# Editing a minibinder against a putative UspA

The target is a putative UspA from Acidimicrobiales.

Target sequence: MTTPVLICIDGSNLSHQAATAGLKVLRTDAALTLLTVIPEPDPTLVTGGGFTGSTMTAEQFDEENAAQRADAEALLASTQKELGIASAEHVVLMGPAGALVCEYAANVGAEAIVIGSRGHGGIRRAILGSVSDHIVRHAHCTVLVTSHDALESDD

Starting binder: HHYDLFRISQRREDRDEDEEEAFRRFMRRVRRIFEIDDPEIEGELEAEDGEILSIYVRRRRPR

Predicted complex (target, then binder):
Amino acid sequence: MTTPVLICIDGSNLSHQAATAGLKVLRTDAALTLLTVIPEPDPTLVTGGGFTGSTMTAEQFDEENAAQRADAEALLASTQKELGIASAEHVVLMGPAGALVCEYAANVGAEAIVIGSRGHGGIRRAILGSVSDHIVRHAHCTVLVTSHDALESDD
Amino acid sequence: HHYDLFRISQRREDRDEDEEEAFRRFMRRVRRIFEIDDPEIEGELEAEDGEILSIYVRRRRPR
């Protein structure tokens, strides 16, 4: 059984650059899963009959949720193509990103998680975003954090 | 020069295990998953409250 490496994608240039850099250091036969997380829909936005301008009917709510999932699946498909990945599983999770990535990784026995960090220019040590910090602290598998804002070195 | 910077980390699986042995197991796992040359490892054992082992890796990009 081949254990997957999870590559976290959120559509930003940062996540794309992180995935690109991570792929260069992974072994060439790694089993890849492209993973994205979308927000859980807020059911308090639903009203009976659609009488408020700031809320939606249950039917509109369901259509918006389906559209968000479809957009997420399209994002993973386009990302796979852009990265030149021949074969990868695609996973869309719905809810709090850091917790869900860690939970999914545990459930499938993932070998590693690849994520981006949020860095500051000129600083060697990148500042992690809240999602990447959560994953580093809580995942029970190996975590690779990549940075595109890393300080150049004269070493 | 342009570098890709990586942090590779993992929670310790067994807190009763000697820290040096835990780090060696961690490094065997890293070398299984990733293709990283030893000179690229900046080599810092980092245990956050004794729970997380980390190394830092710097890879020079081709021009």

All structures and binding outcomes here are computer predictions, not measurements.

## The binder's first strand

Candidate 1: Can Q10A+E42L be regarded as beneficial for engaging the target?

Result: Yes, it is predicted to be beneficial. In the binder's first strand, Gln10 rests on target Cys141 and hydrogen-bonds to Thr142, whereas Ala10 only grazes them. Position 42, in the second strand, makes no lasting contact either way. The binder's helix trades hydrogen bonds from Arg29 for new contacts with target Arg27 and Thr3, but the contacts do not clearly explain the gain. Both edits carry forward as the running best.

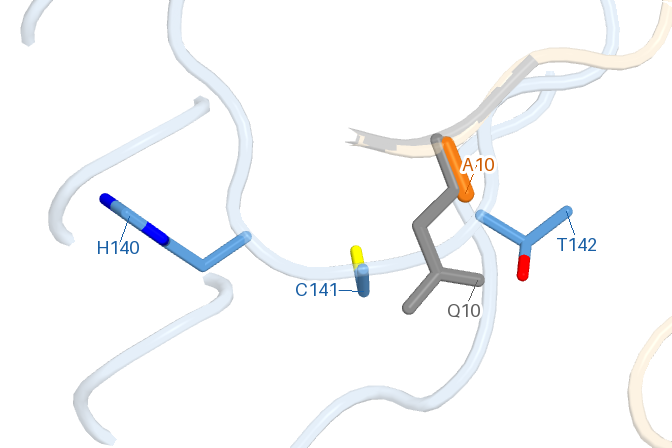
Q10A beside target Cys141 and Thr142, with the old side chain gray, the new one orange and target residues blue. These views use one predicted model apiece and draw its polar contacts as dashes; the text follows the consensus of the predictions, so the two can differ.

Candidate 2: After F6L+R60H, how well does the binder bind?

Result: Less well than the running best, by prediction. Binder Phe6 covers a largely nonpolar target patch of Ala21, Val25, Leu144 and Thr146. Leu6 reaches only the last two, suggesting that it fills the site poorly. Position 60 stays out of contact.

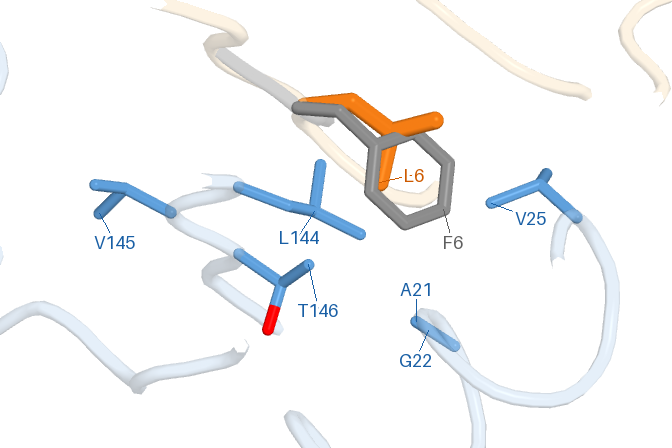
F6L among target Ala21, Val25, Leu144 and Thr146.

Candidate 3: Does H1S+S9A+P39L weaken the interaction?

Result: No, the modelled interaction is essentially unaffected, so the running best stays. Binder Ala9 keeps Ser9's backbone hydrogen bond to target Val143, which needs no particular side chain. Ser1 gives up only faint contacts, while Leu39, in a binder loop, newly touches target Val25.

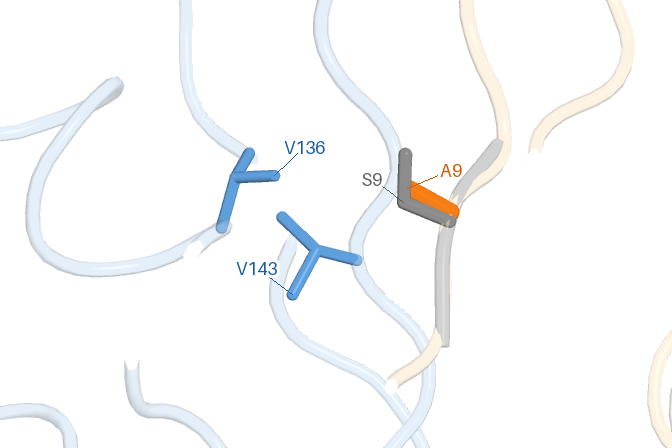
S9A near target Val136 and Val143.

Candidate 4: Can L5Y+F6Y be regarded as beneficial?

Result: No, it is predicted to be inconsequential and is not kept. Binder Tyr5 retains the backbone bond to target Ser147 and leans on Ile123 instead of Glu152. Tyr6 preserves the ring's contacts and adds a hydrogen bond to the backbone of target Ala21, with no net benefit for the pair.

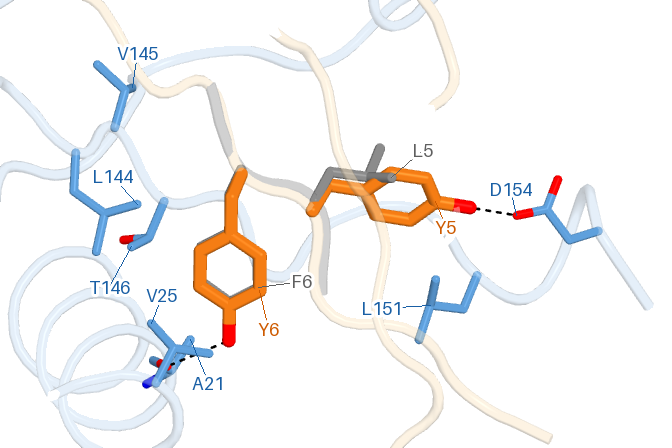
L5Y+F6Y with target Ala21, Val25, Leu144 and Leu151.

## The first and third strands

Candidate 5: How well does the binder bind after D4S+A10S+R59K?

Result: Less well, according to the model. Binder Asp4 lies against target Ala21, a contact Ser4 loses. In the third strand, Lys59 still touches target Val25 but lacks Arg59's hydrogen bond to the Lys24 backbone. Either loss could matter, while position 10 remains marginal.

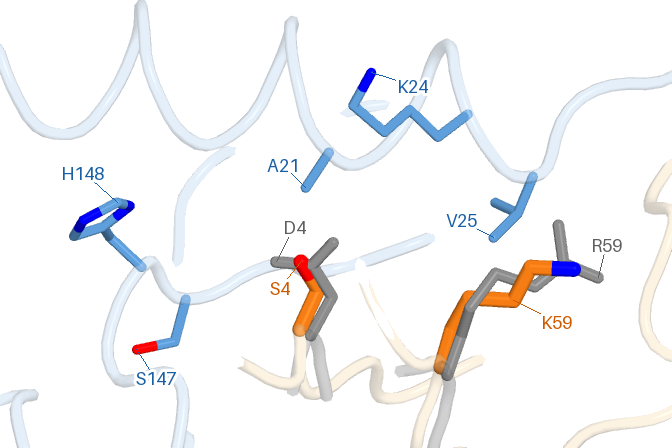
D4S and R59K near target Ala21, Lys24 and Val25.

Candidate 6: Does R11M+I52W weaken the interaction?

Result: Yes, it is expected to. Binder Met11 still meets target His138, but its nonpolar side chain cannot replace Arg11's hydrogen bond to the Arg137 backbone. Trp52 presses on target Arg137, which Ile52 only brushes, and binder Arg59 loses its hydrogen bond. The added bulk apparently does not make up for the lost bonds.

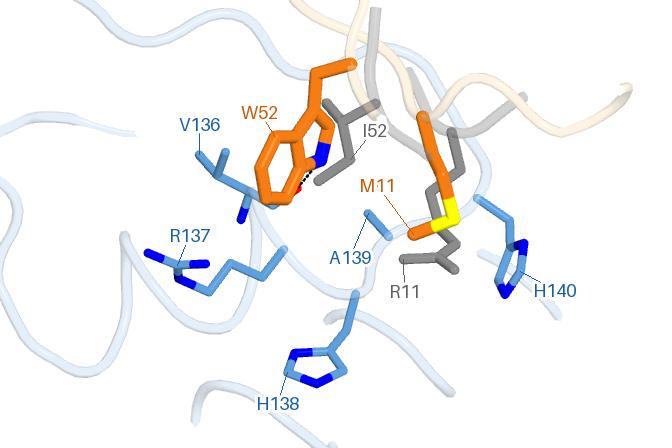
R11M+I52W near target Val136, Arg137 and His138.

## The loops and first strand

Candidate 7: Can L5Y+D38S+P39L be regarded as beneficial?

Result: Yes, a benefit is predicted, and all three edits join the running best. Binder Tyr5 keeps its backbone bond to target Ser147 but drops Leu5's contact with Glu152. Leu39 adds nonpolar contact with target Val25, which Pro39 does not reach, and position 38 stays off the target. L5Y and P39L each appeared in a neutral candidate, so the gain may reflect D38S or the combination.

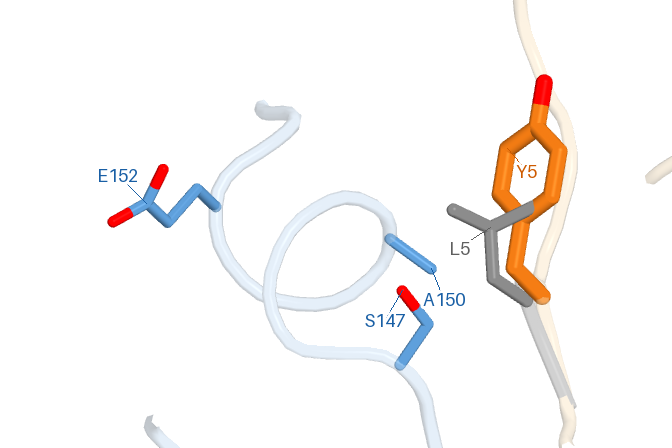
L5Y near target Ser147, Ala150 and Glu152.

Candidate 8: After F6V+F34N+R61M, how well does the binder bind?

Result: Far less well than the new running best, by prediction. Binder Phe34, in the loop after the helix, lies against target Val25, Leu26 and Leu144; polar Asn34 keeps only Val25. Val6 touches the same residues as Phe6 with a much smaller side chain, and position 61 makes no contact. Removing both rings probably leaves this nonpolar surface poorly covered.

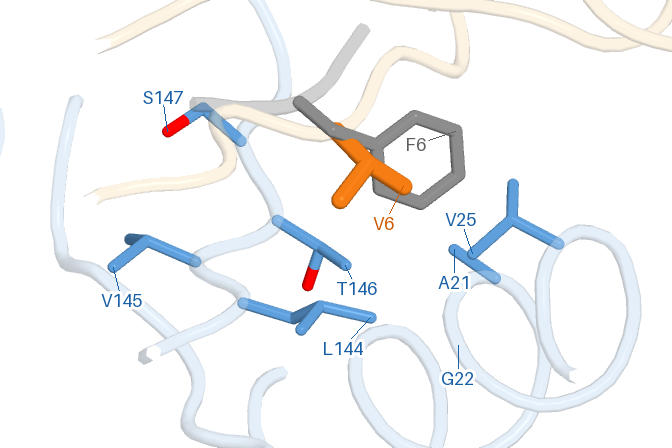
F6V among target Ala21, Val25, Leu144 and Thr146.

Candidate 9: Does F6H+R7E+R61E weaken the interaction?

Result: Yes, the modelled interaction weakens despite new polar bonds. Binder His6 retains Phe6's neighbours and hydrogen-bonds to target Thr146. Glu7 keeps the backbone bond to target Val145, adding a salt bridge with Arg125 and a hydrogen bond to the Ala126 backbone. Position 61 stays out of contact. Burying polar histidine may cost more than these bonds return, though that edit is not isolated.

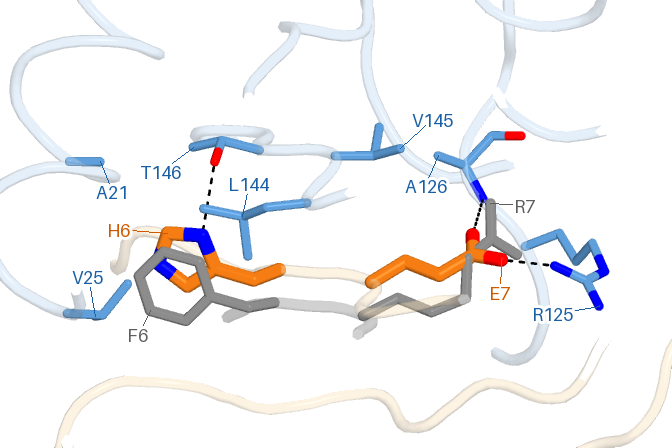
F6H+R7E with target Val25, Arg125, Ala126 and Thr146.

Candidate 10: Can F6Y+S9A be regarded as beneficial?

Result: No, it is computed to be inconsequential and is not adopted. Binder Tyr6 again covers Phe6's patch and bonds to the backbone of target Ala21, while Ala9 stays paired with target Val143. A six-membered aromatic ring at position 6 seems to matter more than an extra hydroxyl.

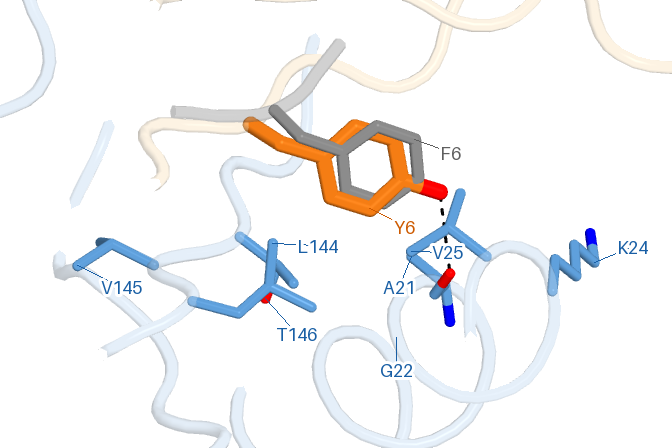
F6Y among target Ala21, Val25, Leu144 and Thr146.

Candidate 11: How well does the binder bind after H2L+I8Y?

Result: Far less well in the prediction, and it shifts on the target. Binder Leu2 gains a contact with target His148 that His2 lacks. Tyr8 touches target Leu144, as Ile8 does, but its bulk may disturb the fit between the paired strands. The two edits' effects cannot be separated.

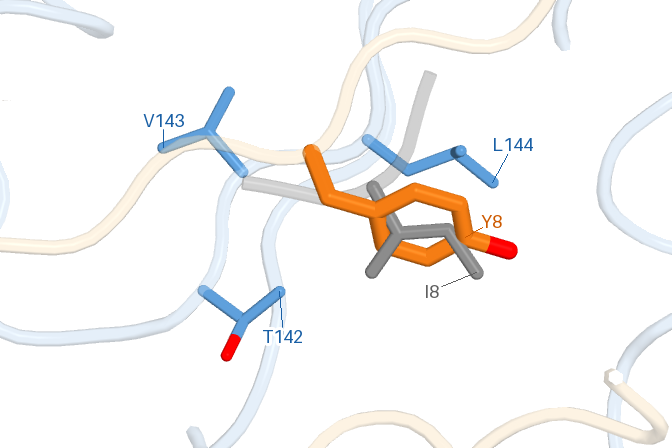
I8Y beside target Thr142, Val143 and Leu144.

## The helix and the strands

Candidate 12: Does F6V+I33F weaken the interaction?

Result: Yes, a large weakening is predicted, and the binder can no longer be placed reliably. In the running best, Ile33 of the helix sits against target Thr3, Glu111 and Ala112 and forms a backbone bond with Arg27. Phe33 might crowd that site while Val6 underfills Phe6's, but there are no dependable new contacts to check.

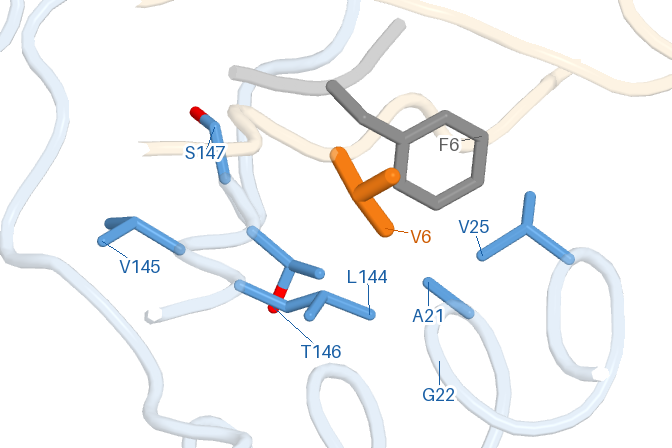
F6V with target Ala21, Val25, Leu144 and Thr146.

Candidate 13: Can S9A+R32N be regarded as beneficial?

Result: No, the model finds it inconsequential, and the running best stands. Binder Asn32 loses Arg32's salt bridge with target Glu111, which therefore looks dispensable. The backbone bonds from positions 32 and 9 to target Arg27 and Val143 survive.

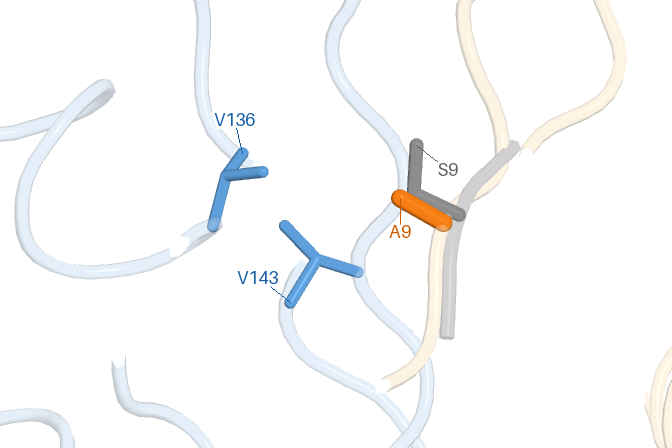
S9A near target Val136 and Val143.

Candidate 14: After F6L+R32F+E35Q, how well does the binder bind?

Result: It is expected to bind less well. Binder Leu6 loses Phe6's contact with target Ala21, and Phe32 rests on target Glu111 without a salt bridge. Gln35 keeps its backbone bond to target Val25 and adds contacts with Leu26. Given candidates 2 and 13, F6L is the likeliest cause.

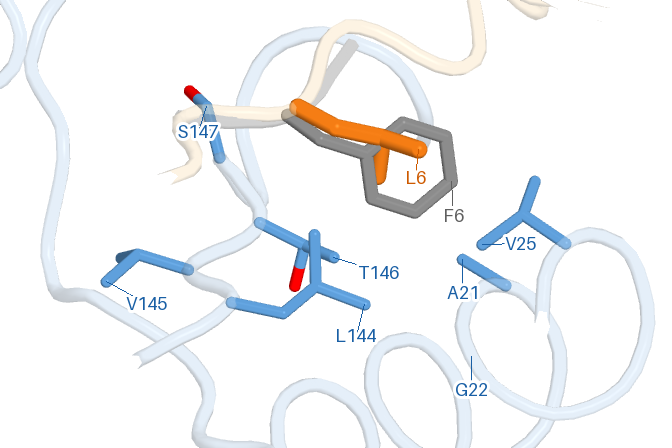
F6L among target Ala21, Val25, Leu144 and Thr146.

Candidate 15: Does H1Y+Y5Q+I52V weaken the interaction?

Result: Yes, a weaker interaction is predicted. In the running best, binder Ile52 rests on target Val136 and Arg137, which the shorter Val52 scarcely reaches. That loss may contribute, as may binder Asp4 leaving target Ala21. Gln5 preserves the backbone bond to target Ser147, and position 1 remains unengaged.

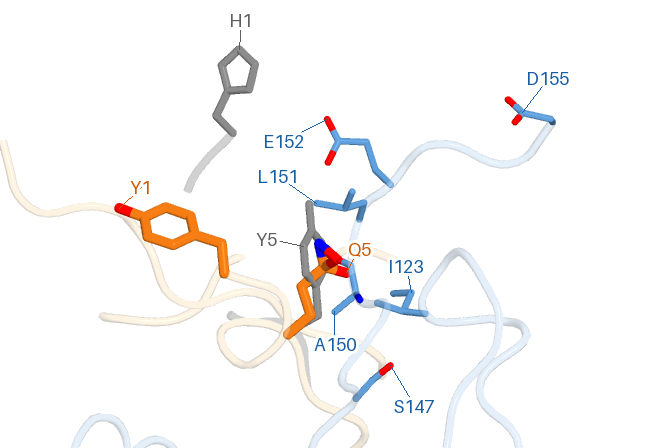
H1Y and Y5Q with target Ser147, Ala150 and Glu152.

## The loop after the helix

Candidate 16: Can F34E+E48M be regarded as beneficial?

Result: No, it is predicted to be strongly detrimental. Binder Glu34 keeps target Val25 but loses Leu26 and Leu144, and puts a charge beside nonpolar surface. In another binder loop, Met48 touches target Arg137 but cannot reproduce Glu48's salt bridge with it. Both changes plausibly contribute.

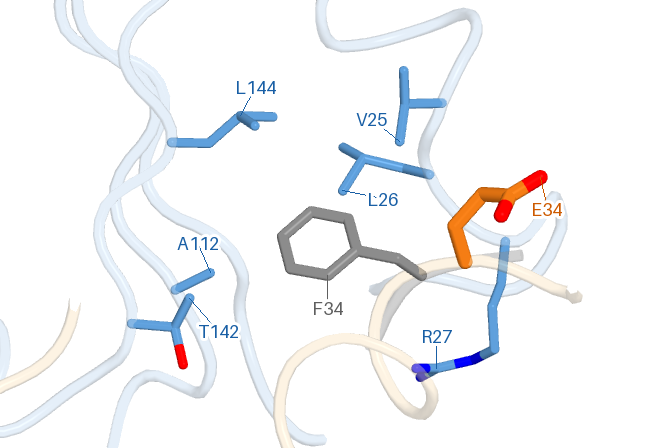
F34E near target Val25, Leu26 and Leu144.

Candidate 17: How well does the binder bind after S9A+F34V?

Result: Less well, in the model. Binder Ala9 holds its backbone bond to target Val143, while Val34 keeps only Val25 of Phe34's target partners. Since S9A appeared in several neutral candidates, F34V is probably responsible: a nonpolar side chain here also seems to need reach.

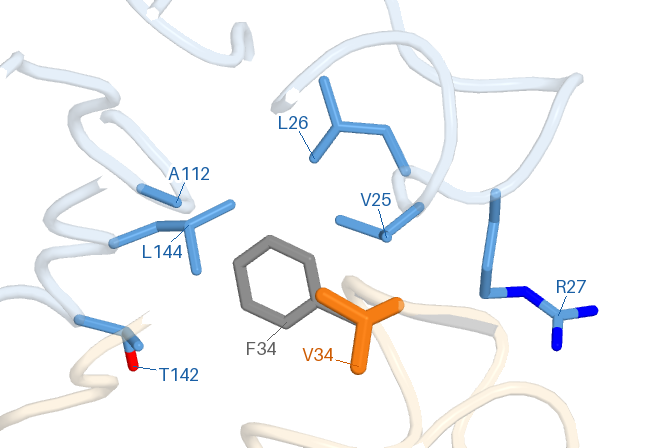
F34V near target Val25, Leu26 and Leu144.

## What this target wants from a binder

The best predicted design is candidate 7, carrying L5Y+Q10A+D38S+P39L+E42L. It has a confidently modelled interface and is expected to bind better than the starting binder.

Final binder: HHYDYFRISARREDRDEDEEEAFRRFMRRVRRIFEIDSLEILGELEAEDGEILSIYVRRRRPR

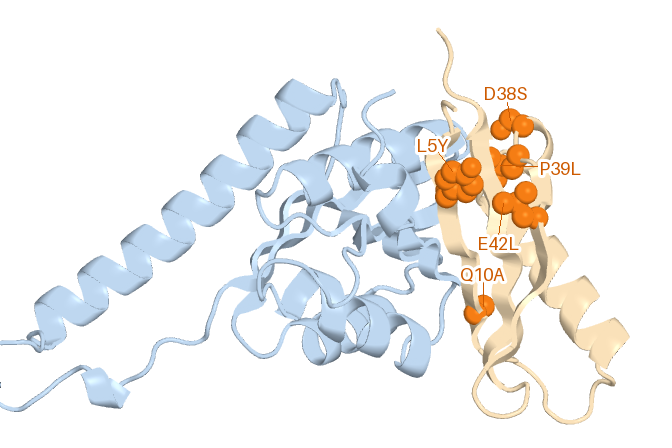
The final complex, with the target pale blue, the binder pale orange and side chains that differ from the start as orange spheres.

The predictions favor a binder strand whose positions 5, 7 and 9 pair through the backbone with target Ser147, Val145 and Val143. Binder positions 33 and 35 add backbone bonds to target Arg27 and Val25.

Between these, they favor large aromatic side chains over the nonpolar surface around target Val25 and Leu144: phenylalanine or tyrosine at binder position 6, and phenylalanine at 34. Every candidate with a smaller or strongly polar residue at either position has weaker predicted binding.

With less certainty, because these edits came in combinations, they favor isoleucine at binder positions 8, 33 and 52, and keeping Arg11 and Glu48 to engage target Arg137. Binder positions 9 and 32 appear to tolerate alanine and asparagine, respectively. The predictions argue against placing aromatic rings at 8 or 33, and against trading nonpolar coverage for extra polar bonds.